The target is an ankyrin repeat protein from Pithovirus LCPAC401, possibly a single domain of it: MKIMYNIRIVSFQLACARGQIEIVKSYIPYITPEEVRSDNNRAFGYACALGGLEMAQLLVKSFNLTKEDVRSGDNFALQKACDNNQIETAKWLVETFDFTKDDICAKNNFMIWAACWTGSILTVKWLVKEFKLTIQDLNRINPRISSFQAACEMGHFKIVKWLAEEFNLIERDDRAIECARTGGYEEIERWLVERFK

The starting binder is a nanobody, numbered sequentially along its chain: QVQLQESGGGLVQAGGSLRLSCAVSGIIFNGYLIYWYRQAPGKQRELVAIIIEDDYTIYADSAKGRFTISRDNTKNTVYLQMDNLKPEDTAVYYCNAERRGQQYWGQGTQVTVSS

Computed backbone of the complex, before any changes:
Amino acid sequence: MKIMYNIRIVSFQLACARGQIEIVKSYIPYITPEEVRSDNNRAFGYACALGGLEMAQLLVKSFNLTKEDVRSGDNFALQKACDNNQIETAKWLVETFDFTKDDICAKNNFMIWAACWTGSILTVKWLVKEFKLTIQDLNRINPRISSFQAACEMGHFKIVKWLAEEFNLIERDDRAIECARTGGYEEIERWLVERFK
Amino acid sequence: QVQLQESGGGLVQAGGSLRLSCAVSGIIFNGYLIYWYRQAPGKQRELVAIIIEDDYTIYADSAKGRFTISRDNTKNTVYLQMDNLKPEDTAVYYCNAERRGQQYWGQGTQVTVSS
């Protein structure tokens, strides 16, 4: 009984992460309200992070997940949708569950920082435009470098160019140049040097 | 395109250890589930371990307590630490990346455990 219970819940969570809609539907009659919410709503978090919008919507409808459920794990679901560039899921979460700019800017603007770090350009553009992020938001440090510098260090040239243009970044930022160099991205480094001269 | 390259295989005596690496390129690493599989000659490919995001791991019974899957997002690399190796662990080890049914496989790395 205990062993079968653990195998069932793990298989369910994995199916959610894989976006296996029909398999998840076959599990739903056997998953309790407590099981689906286990580990800070891990199943829902993985649906948002990996499984796609339809899977996330299926779980909300099937288990009547609340705003509190959706916000579990310090907004794990929204954070991971953003980190993994799951833009339709992120937009749906914000619209359906009333996430605010305060939610988006929490943890010293970690959400935009992480999107820059992971190269999630659709998420970066959406966060900036939808929530009217400012240069102050962009300049927050997490934990060692800013969001712009994170994009430089990780080699996300499209994000670097877009942010530079969007915020008219023309003042010399030696840390951004060092980040591009540390990451080994000579093209970004040269572009920054030319732009900041 | 997505490319996976395993490394770290080789010949080791029973009771020894190996650390396999799977380098992933061509995509944002954080969008994928990562698996380790193995296949011994004449046998079916079998699951060894899964890592979901960077914190949830699932192991086959044959691997529990001896193998550890982990990932380093800054290097886009997944590892399989294999301790207390047994001759039965001899196989080609494959990593696999999956996103909603789309799968990418490495070419495999040979692990041989001598008695």
């Amino acid at each position: 009984m205990k062993i079968m219970y653990n195998i069932r819940i793990v298989s369910f969570q994995l199916a959610c992460a894989r976006g296996q809609i029909e398999i998840v539907k076959s599990y739903i009659p056997y998953i309790t309200p407590e099981e689906v919410r286990s580990d800070n709503n891990r199943a829902f978090g993985y649906a948002c992070a990996l499984g796609g919008l339809e899977m996330a919507q299926l779980l909300v409808k099937s288990f009547n997940l609340t705003k509190e459920d959706v916000r579990s794990g310090d907004n794990f679901a929204l954070q991971k949708a953003c980190d993994n560039n799951q833009i339709e899921t992120a937009k749906w979460l914000v619209e359906t569950f009333d996430f605010t700019k305060d939610d988006i800017c929490a943890k010293n603007n970690f959400m935009i920082w992480a999107a820059c770090w992971t190269g999630s350009i659709l998420t970066v553009k959406w966060l900036v435009k939808e929530f009217k992020l400012t240069i102050q938001d962009l300049n927050r440090i997490n934990p060692r470098i800013s969001s712009f510098q994170a994009a430089c260090e990780m080699g996300h040239f499209k994000i670097v160019k877009w942010l530079a243009e969007e915020f008219n970044l023309i003042e010399r930022d030696d840390r951004a140049i060092e980040c591009a160099r540390t990451g080994g991205y000579e093209e970004i480094e040269r572009w920054l040097v030319e732009r900041f001269k | 395109q997505v490319q996976l390259q395993e490394s770290g295989g080789g010949l080791v005596q029973a009771g020894g250890s190996l650390r396999l690496s799977c380098a992933v390129s061509g995509i944002i690493f954080n969008g994928y589930l990562i698996y380790w599989y193995r296949q011994a000659p004449g046998k079916q490919r079998e699951l060894v371990a899964i890592i979901i995001e960077d914190d949830y791991t699932i192991y086959a019974d044959s691997a529990k307590g001896r193998f550890t899957i982990s990932r380093d997002n800054t290097k886009n690399t997944v590892y399989l630490q294999m301790d207390n190796l047994k001759p039965e662990d001899t196989a080609v080890y494959y990593c696999n990346a999956e996103r909603r049914g789309q799968q990418y496989w490495g070419q495999g790395t040979q692990v041989t455990v001598s008695s």

The site is a mostly helical surface where the target's nonpolar V10, L14, A17 and L50 and aromatic Y46 lie among charged R18, R42 and K80. Polar N84 and the region around T118 extend it. All structures and outcomes here are model predictions, untested by experiment. Each mutant carries replacements in the binder and is compared with the parent, the best design so far.

What does R99K+G101A do in CDR3? It ranks about the same, and the parent stays. The binder's R99 only brushes target N84 and Q86, and lysine keeps the charge and a faint contact with Q86. Alanine loses G101's fleeting contact with target R18. Neither position seems to contribute much here.

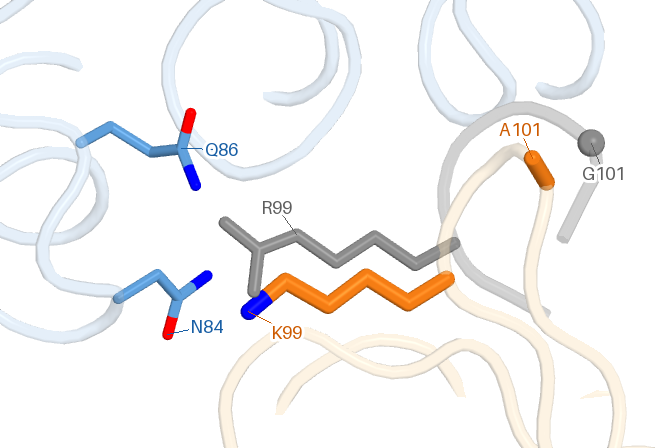
R99K+G101A near target N84 and Q86, with old side chains gray, new ones orange and target residues blue. Here and below, any dashes link polar atoms that lie close in one sampled model; the text goes by what most predictions agree on, which may be fewer bonds.

How does Y35F+I52P, spanning CDR1 and CDR2, fare? It ranks far worse and is dropped, with no reliable placement on the target. Phenylalanine lacks the hydroxyl through which binder Y35 hydrogen-bonds to target R18. Proline replaces an isoleucine lying against target Y46 and may distort CDR2, though the two effects cannot be separated.

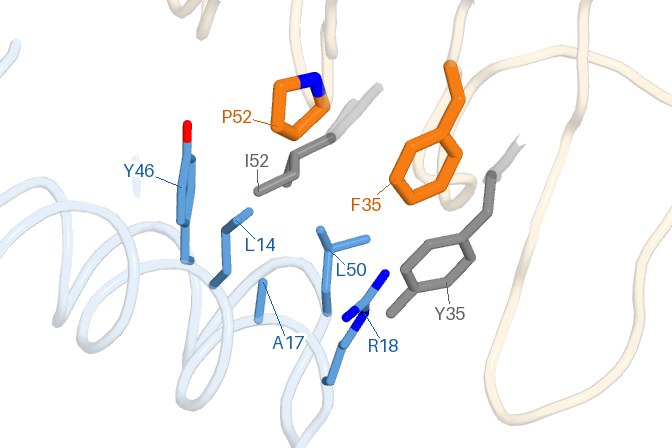
Y35F+I52P with target R18, Y46 and L50.

What about I28T+Y56F? This mutant ranks better and becomes the parent. In CDR2, binder Y56 hydrogen-bonds to target Q13 and rests against R42 and Y46. Phenylalanine gives up the bond but contacts all three, plus V10, while binder I58 reaches target L14. A purely nonpolar ring may suit this greasy patch, but CDR1 changes too, where T28 only grazes target T118.

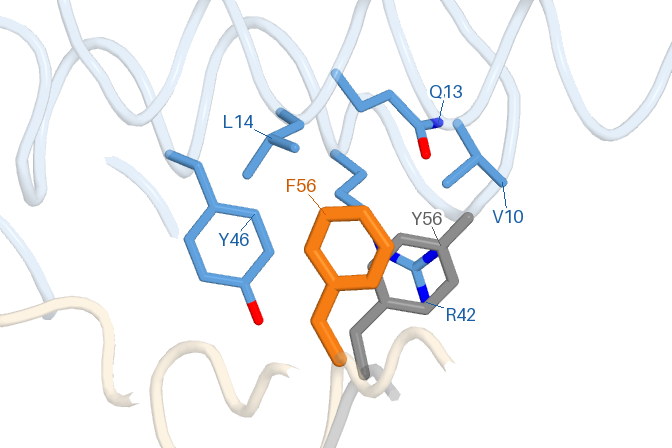
Y56F among target V10, Q13, R42 and Y46.

Where does L33I+E53D land? It ranks far better, and both replacements are carried forward. In CDR1, the parent's L33 leans only on target R18, whereas isoleucine also meets A17 and L50. In CDR2, the shorter aspartate keeps the salt bridge to target K80 and trades a hydrogen bond with N84 for one with Y46. Both plausibly fit more snugly, and neither can claim sole credit.

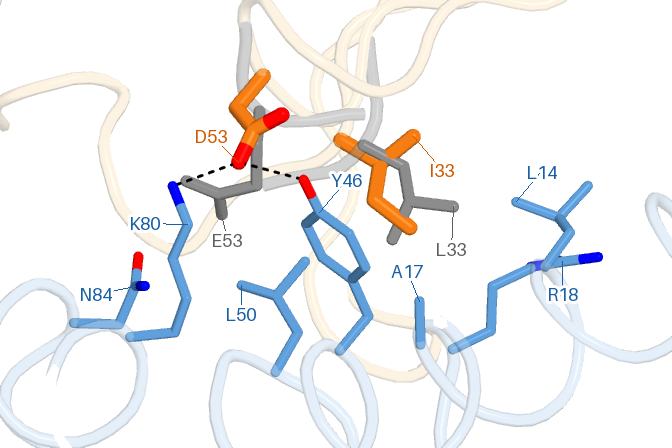
L33I+E53D with target A17, R18, Y46, L50 and K80.

What comes of T28N+N30H+G31T in CDR1? The ranking hardly moves, so the parent is kept. Binder H30 adds a hydrogen bond to the backbone of target D83, but N28 loses threonine's bond to the T118 backbone. Binder T31 touches target N84 in place of glycine's backbone hydrogen bond. Gains and losses may cancel.

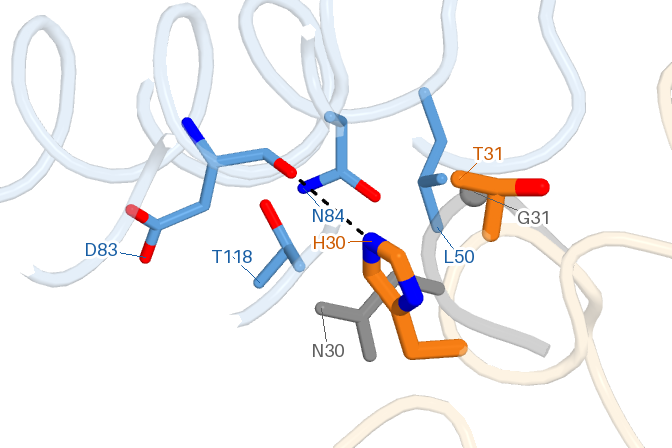
N30H+G31T beside target D83, N84 and T118.

And N30H+G31M? It ranks level with the parent, which remains. The histidine keeps asparagine's contact with target T118, bonds to its backbone and reaches N84. The methionine only skims target L50, N84 and Q86, and glycine's bond to N84 is gone, perhaps offsetting the gain.

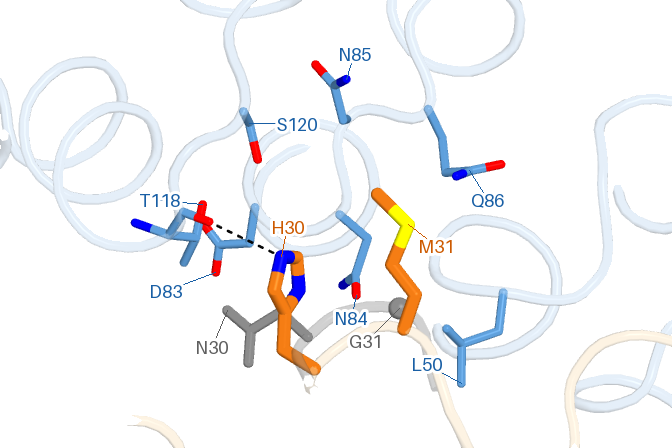
N30H+G31M near target N84, Q86 and T118.

What happens with Y32F+I33L+D53P? It ranks far worse and is discarded, as the model cannot settle on a complex. Binder Y32 makes little contact, and leucine at 33 was compatible with the starting complex. Suspicion therefore falls on proline, which constrains the backbone and removes the acid that pairs with target K80 and bonds to Y46.

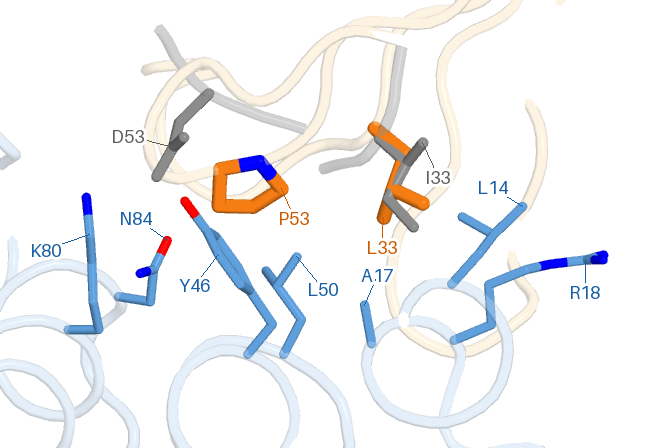
I33L+D53P overlaid on the parent's pose, with target R18, Y46 and K80.

How does N30I+Y35S+I58V compare? It ranks about equal and is not adopted. Binder I30 still lies against target T118, and in CDR2 the smaller V58 still covers V10 and L14. Serine loses Y35's hydrogen bond to target R18, suggesting that bond is dispensable, although a new salt bridge from binder D55 to target K80 may compensate.

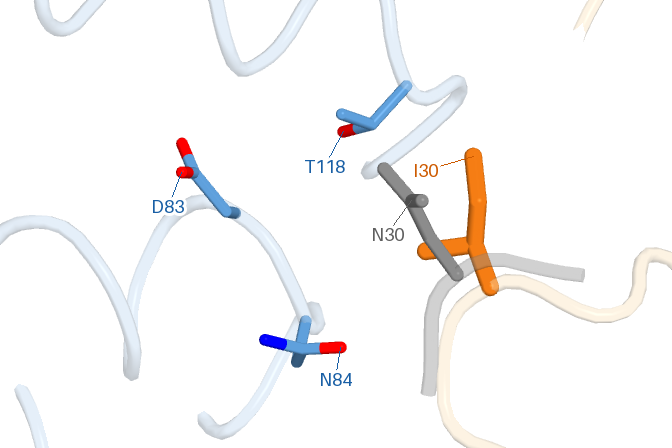
N30I beside target D83, N84 and T118.

What is the effect of G31L+Y35F+R100D? The mutant ranks worse, leaving the parent in place. In CDR3, R100 hydrogen-bonds to target Q86 and the L50 backbone and rests on G51, while the short, oppositely charged aspartate scarcely reaches the surface. That seems the likeliest cost. Binder F35 also loses the bond to target R18, whereas L31 keeps the backbone bond to N84 and adds contact with L50.

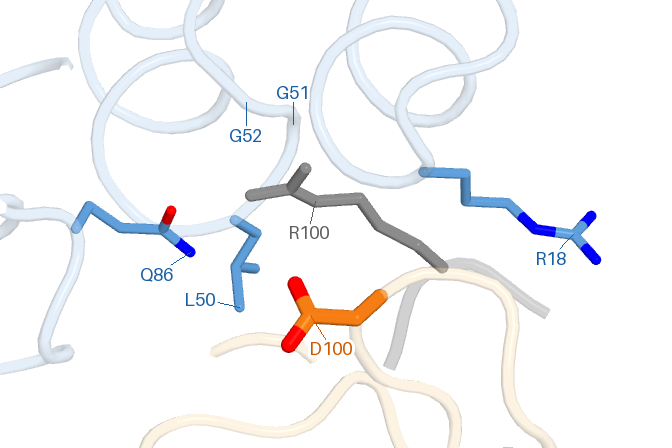
R100D facing target L50, G51 and Q86.

What does N30K+D55P+I58V give? It ranks far worse, yields no trustworthy complex and is set aside. Valine at 58 was tolerated earlier, as were other side chains at 30, though lysine's charge is new there. Proline may disrupt the CDR2 turn, where the backbone of binder D55 hydrogen-bonds to target R42.

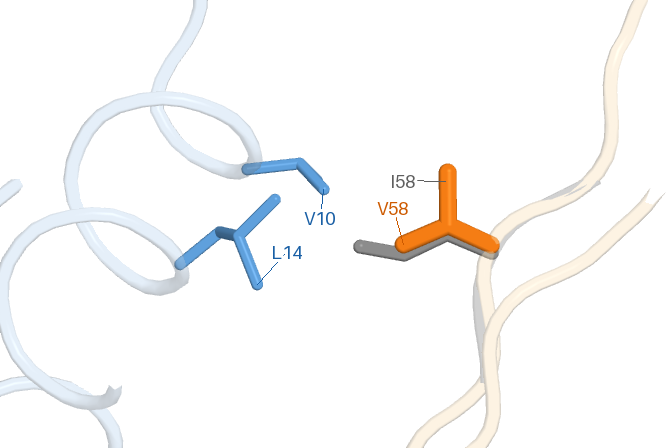
I58V overlaid on the parent's pose, with target V10 and L14.

How does T28N+F56Y turn out? It ranks far worse, and the parent stands. Binder N28 keeps the bond to the target's T118 backbone but loses contact with H156. Tyrosine regains its hydrogen bond to target Q13, while binder I58 loses L14. Since T28N appeared earlier without harm, the hydroxyl is the likelier cause, though these modest contact changes hardly explain so large a drop.

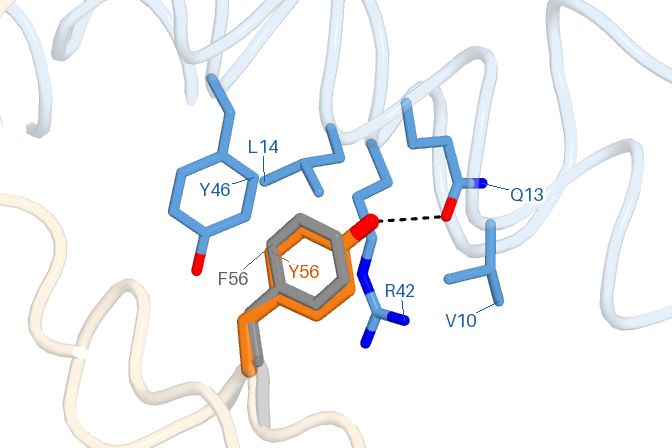
F56Y among target Q13, L14, R42 and Y46.

What about T28N+G31M? The ranking is essentially unchanged, and so is the parent. Binder N28 loses its hold on target T118 and H156, while M31 exchanges glycine's hydrogen bond for contact with target N84 and N85. T28N again seems tolerable, adding to the case against tyrosine at 56.

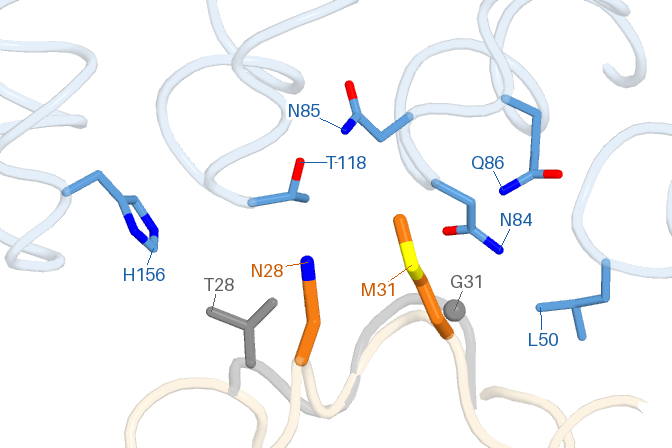
T28N+G31M with target N84, N85, T118 and H156.

Where does I33E+Y35D+F56Y rank? Far worse, with no dependable docking, so it goes no further. Two acids near target R18 might look attractive, but glutamate puts a charge where binder I33 covers the target's nonpolar A17 and L50. Aspartate removes the ring at 35, and the suspect tyrosine returns at 56. Any of these could contribute.

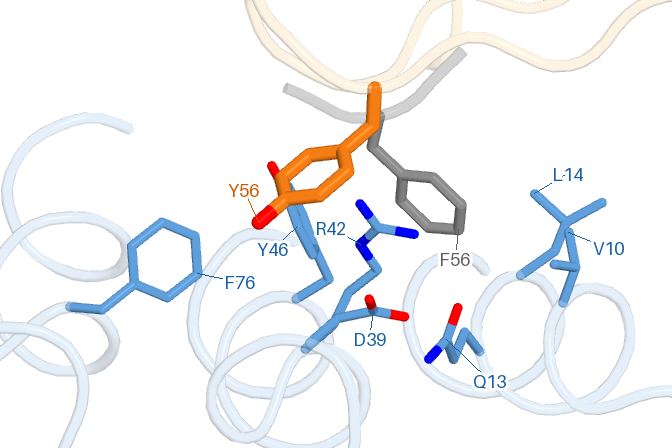
F56Y overlaid on the parent's pose, with target Q13, R42 and Y46.

What does F29V+N30H+G31M do? It ranks better and becomes the parent. N30H+G31M alone made no difference, so F29V tips the balance in this setting, although neither residue at 29 steadily touches the target. The smaller valine may let CDR1 settle differently. Binder H30 now bonds to the backbone of target D83 and touches T118, while M31, having lost glycine's bond, spreads across N84, N85, T118 and S120.

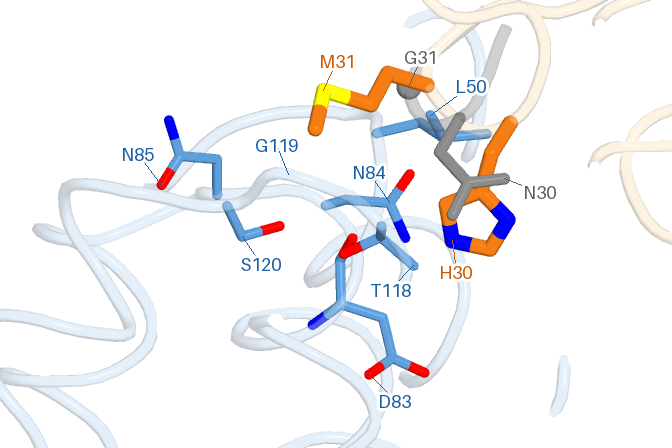
N30H+G31M among target D83, N84, N85, T118 and S120.

How does T28L+I52V+F56L fare? It ranks worse and is not kept. Binder L28 gains contact with target G119 and H156, but CDR2 gives up ground. Valine at 52 loses target L14, leucine at 56 trades Q13 and R42 for V10, and binder D55 loses its bonds to R42 and Y46. The smaller side chains probably fill this surface less well.

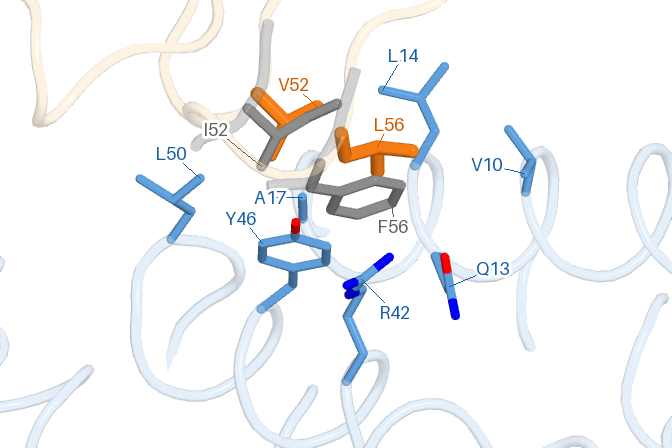
I52V+F56L with target V10, Q13, L14, R42 and Y46.

The best design combines I28T+F29V+N30H+G31M+L33I+E53D+Y56F and ranks far better than the start, with a confidently predicted interface: QVQLQESGGGLVQAGGSLRLSCAVSGITVHMYIIYWYRQAPGKQRELVAIIIDDDFTIYADSAKGRFTISRDNTKNTVYLQMDNLKPEDTAVYYCNAERRGQQYWGQGTQVTVSS

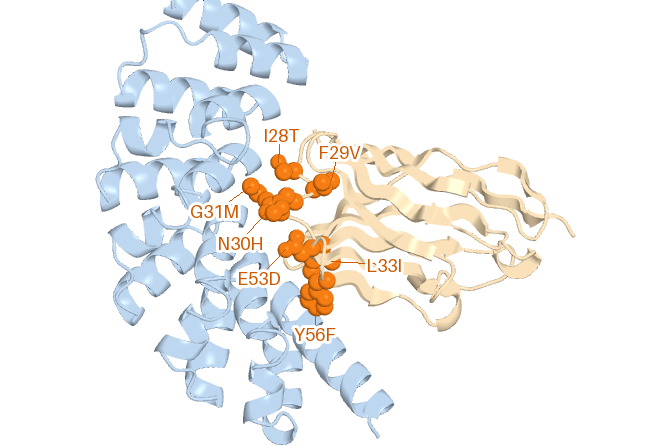
The final complex, with the target pale blue, the binder pale orange and side chains that differ from the start as orange spheres.

What does this target want from a binder? The predictions favor nonpolar coverage of its helices: binder I33 against target A17, R18 and L50, I52 against L14 and Y46, F56 against Q13, R42 and Y46, and isoleucine or valine at 58 over V10 and L14. Polar contacts frame this core, with binder D53 pairing with target K80, E98 with R18, and the long R100 reaching the L50 backbone. Binder positions 28, 30 and 31 accept varied side chains, with H30 and M31 favored when accompanied by V29.

Although never tested singly, the replacements to avoid appear to be proline at binder positions 52, 53 or 55, acids at 33 or 100, tyrosine at 56, and smaller side chains at 52 and 56 together.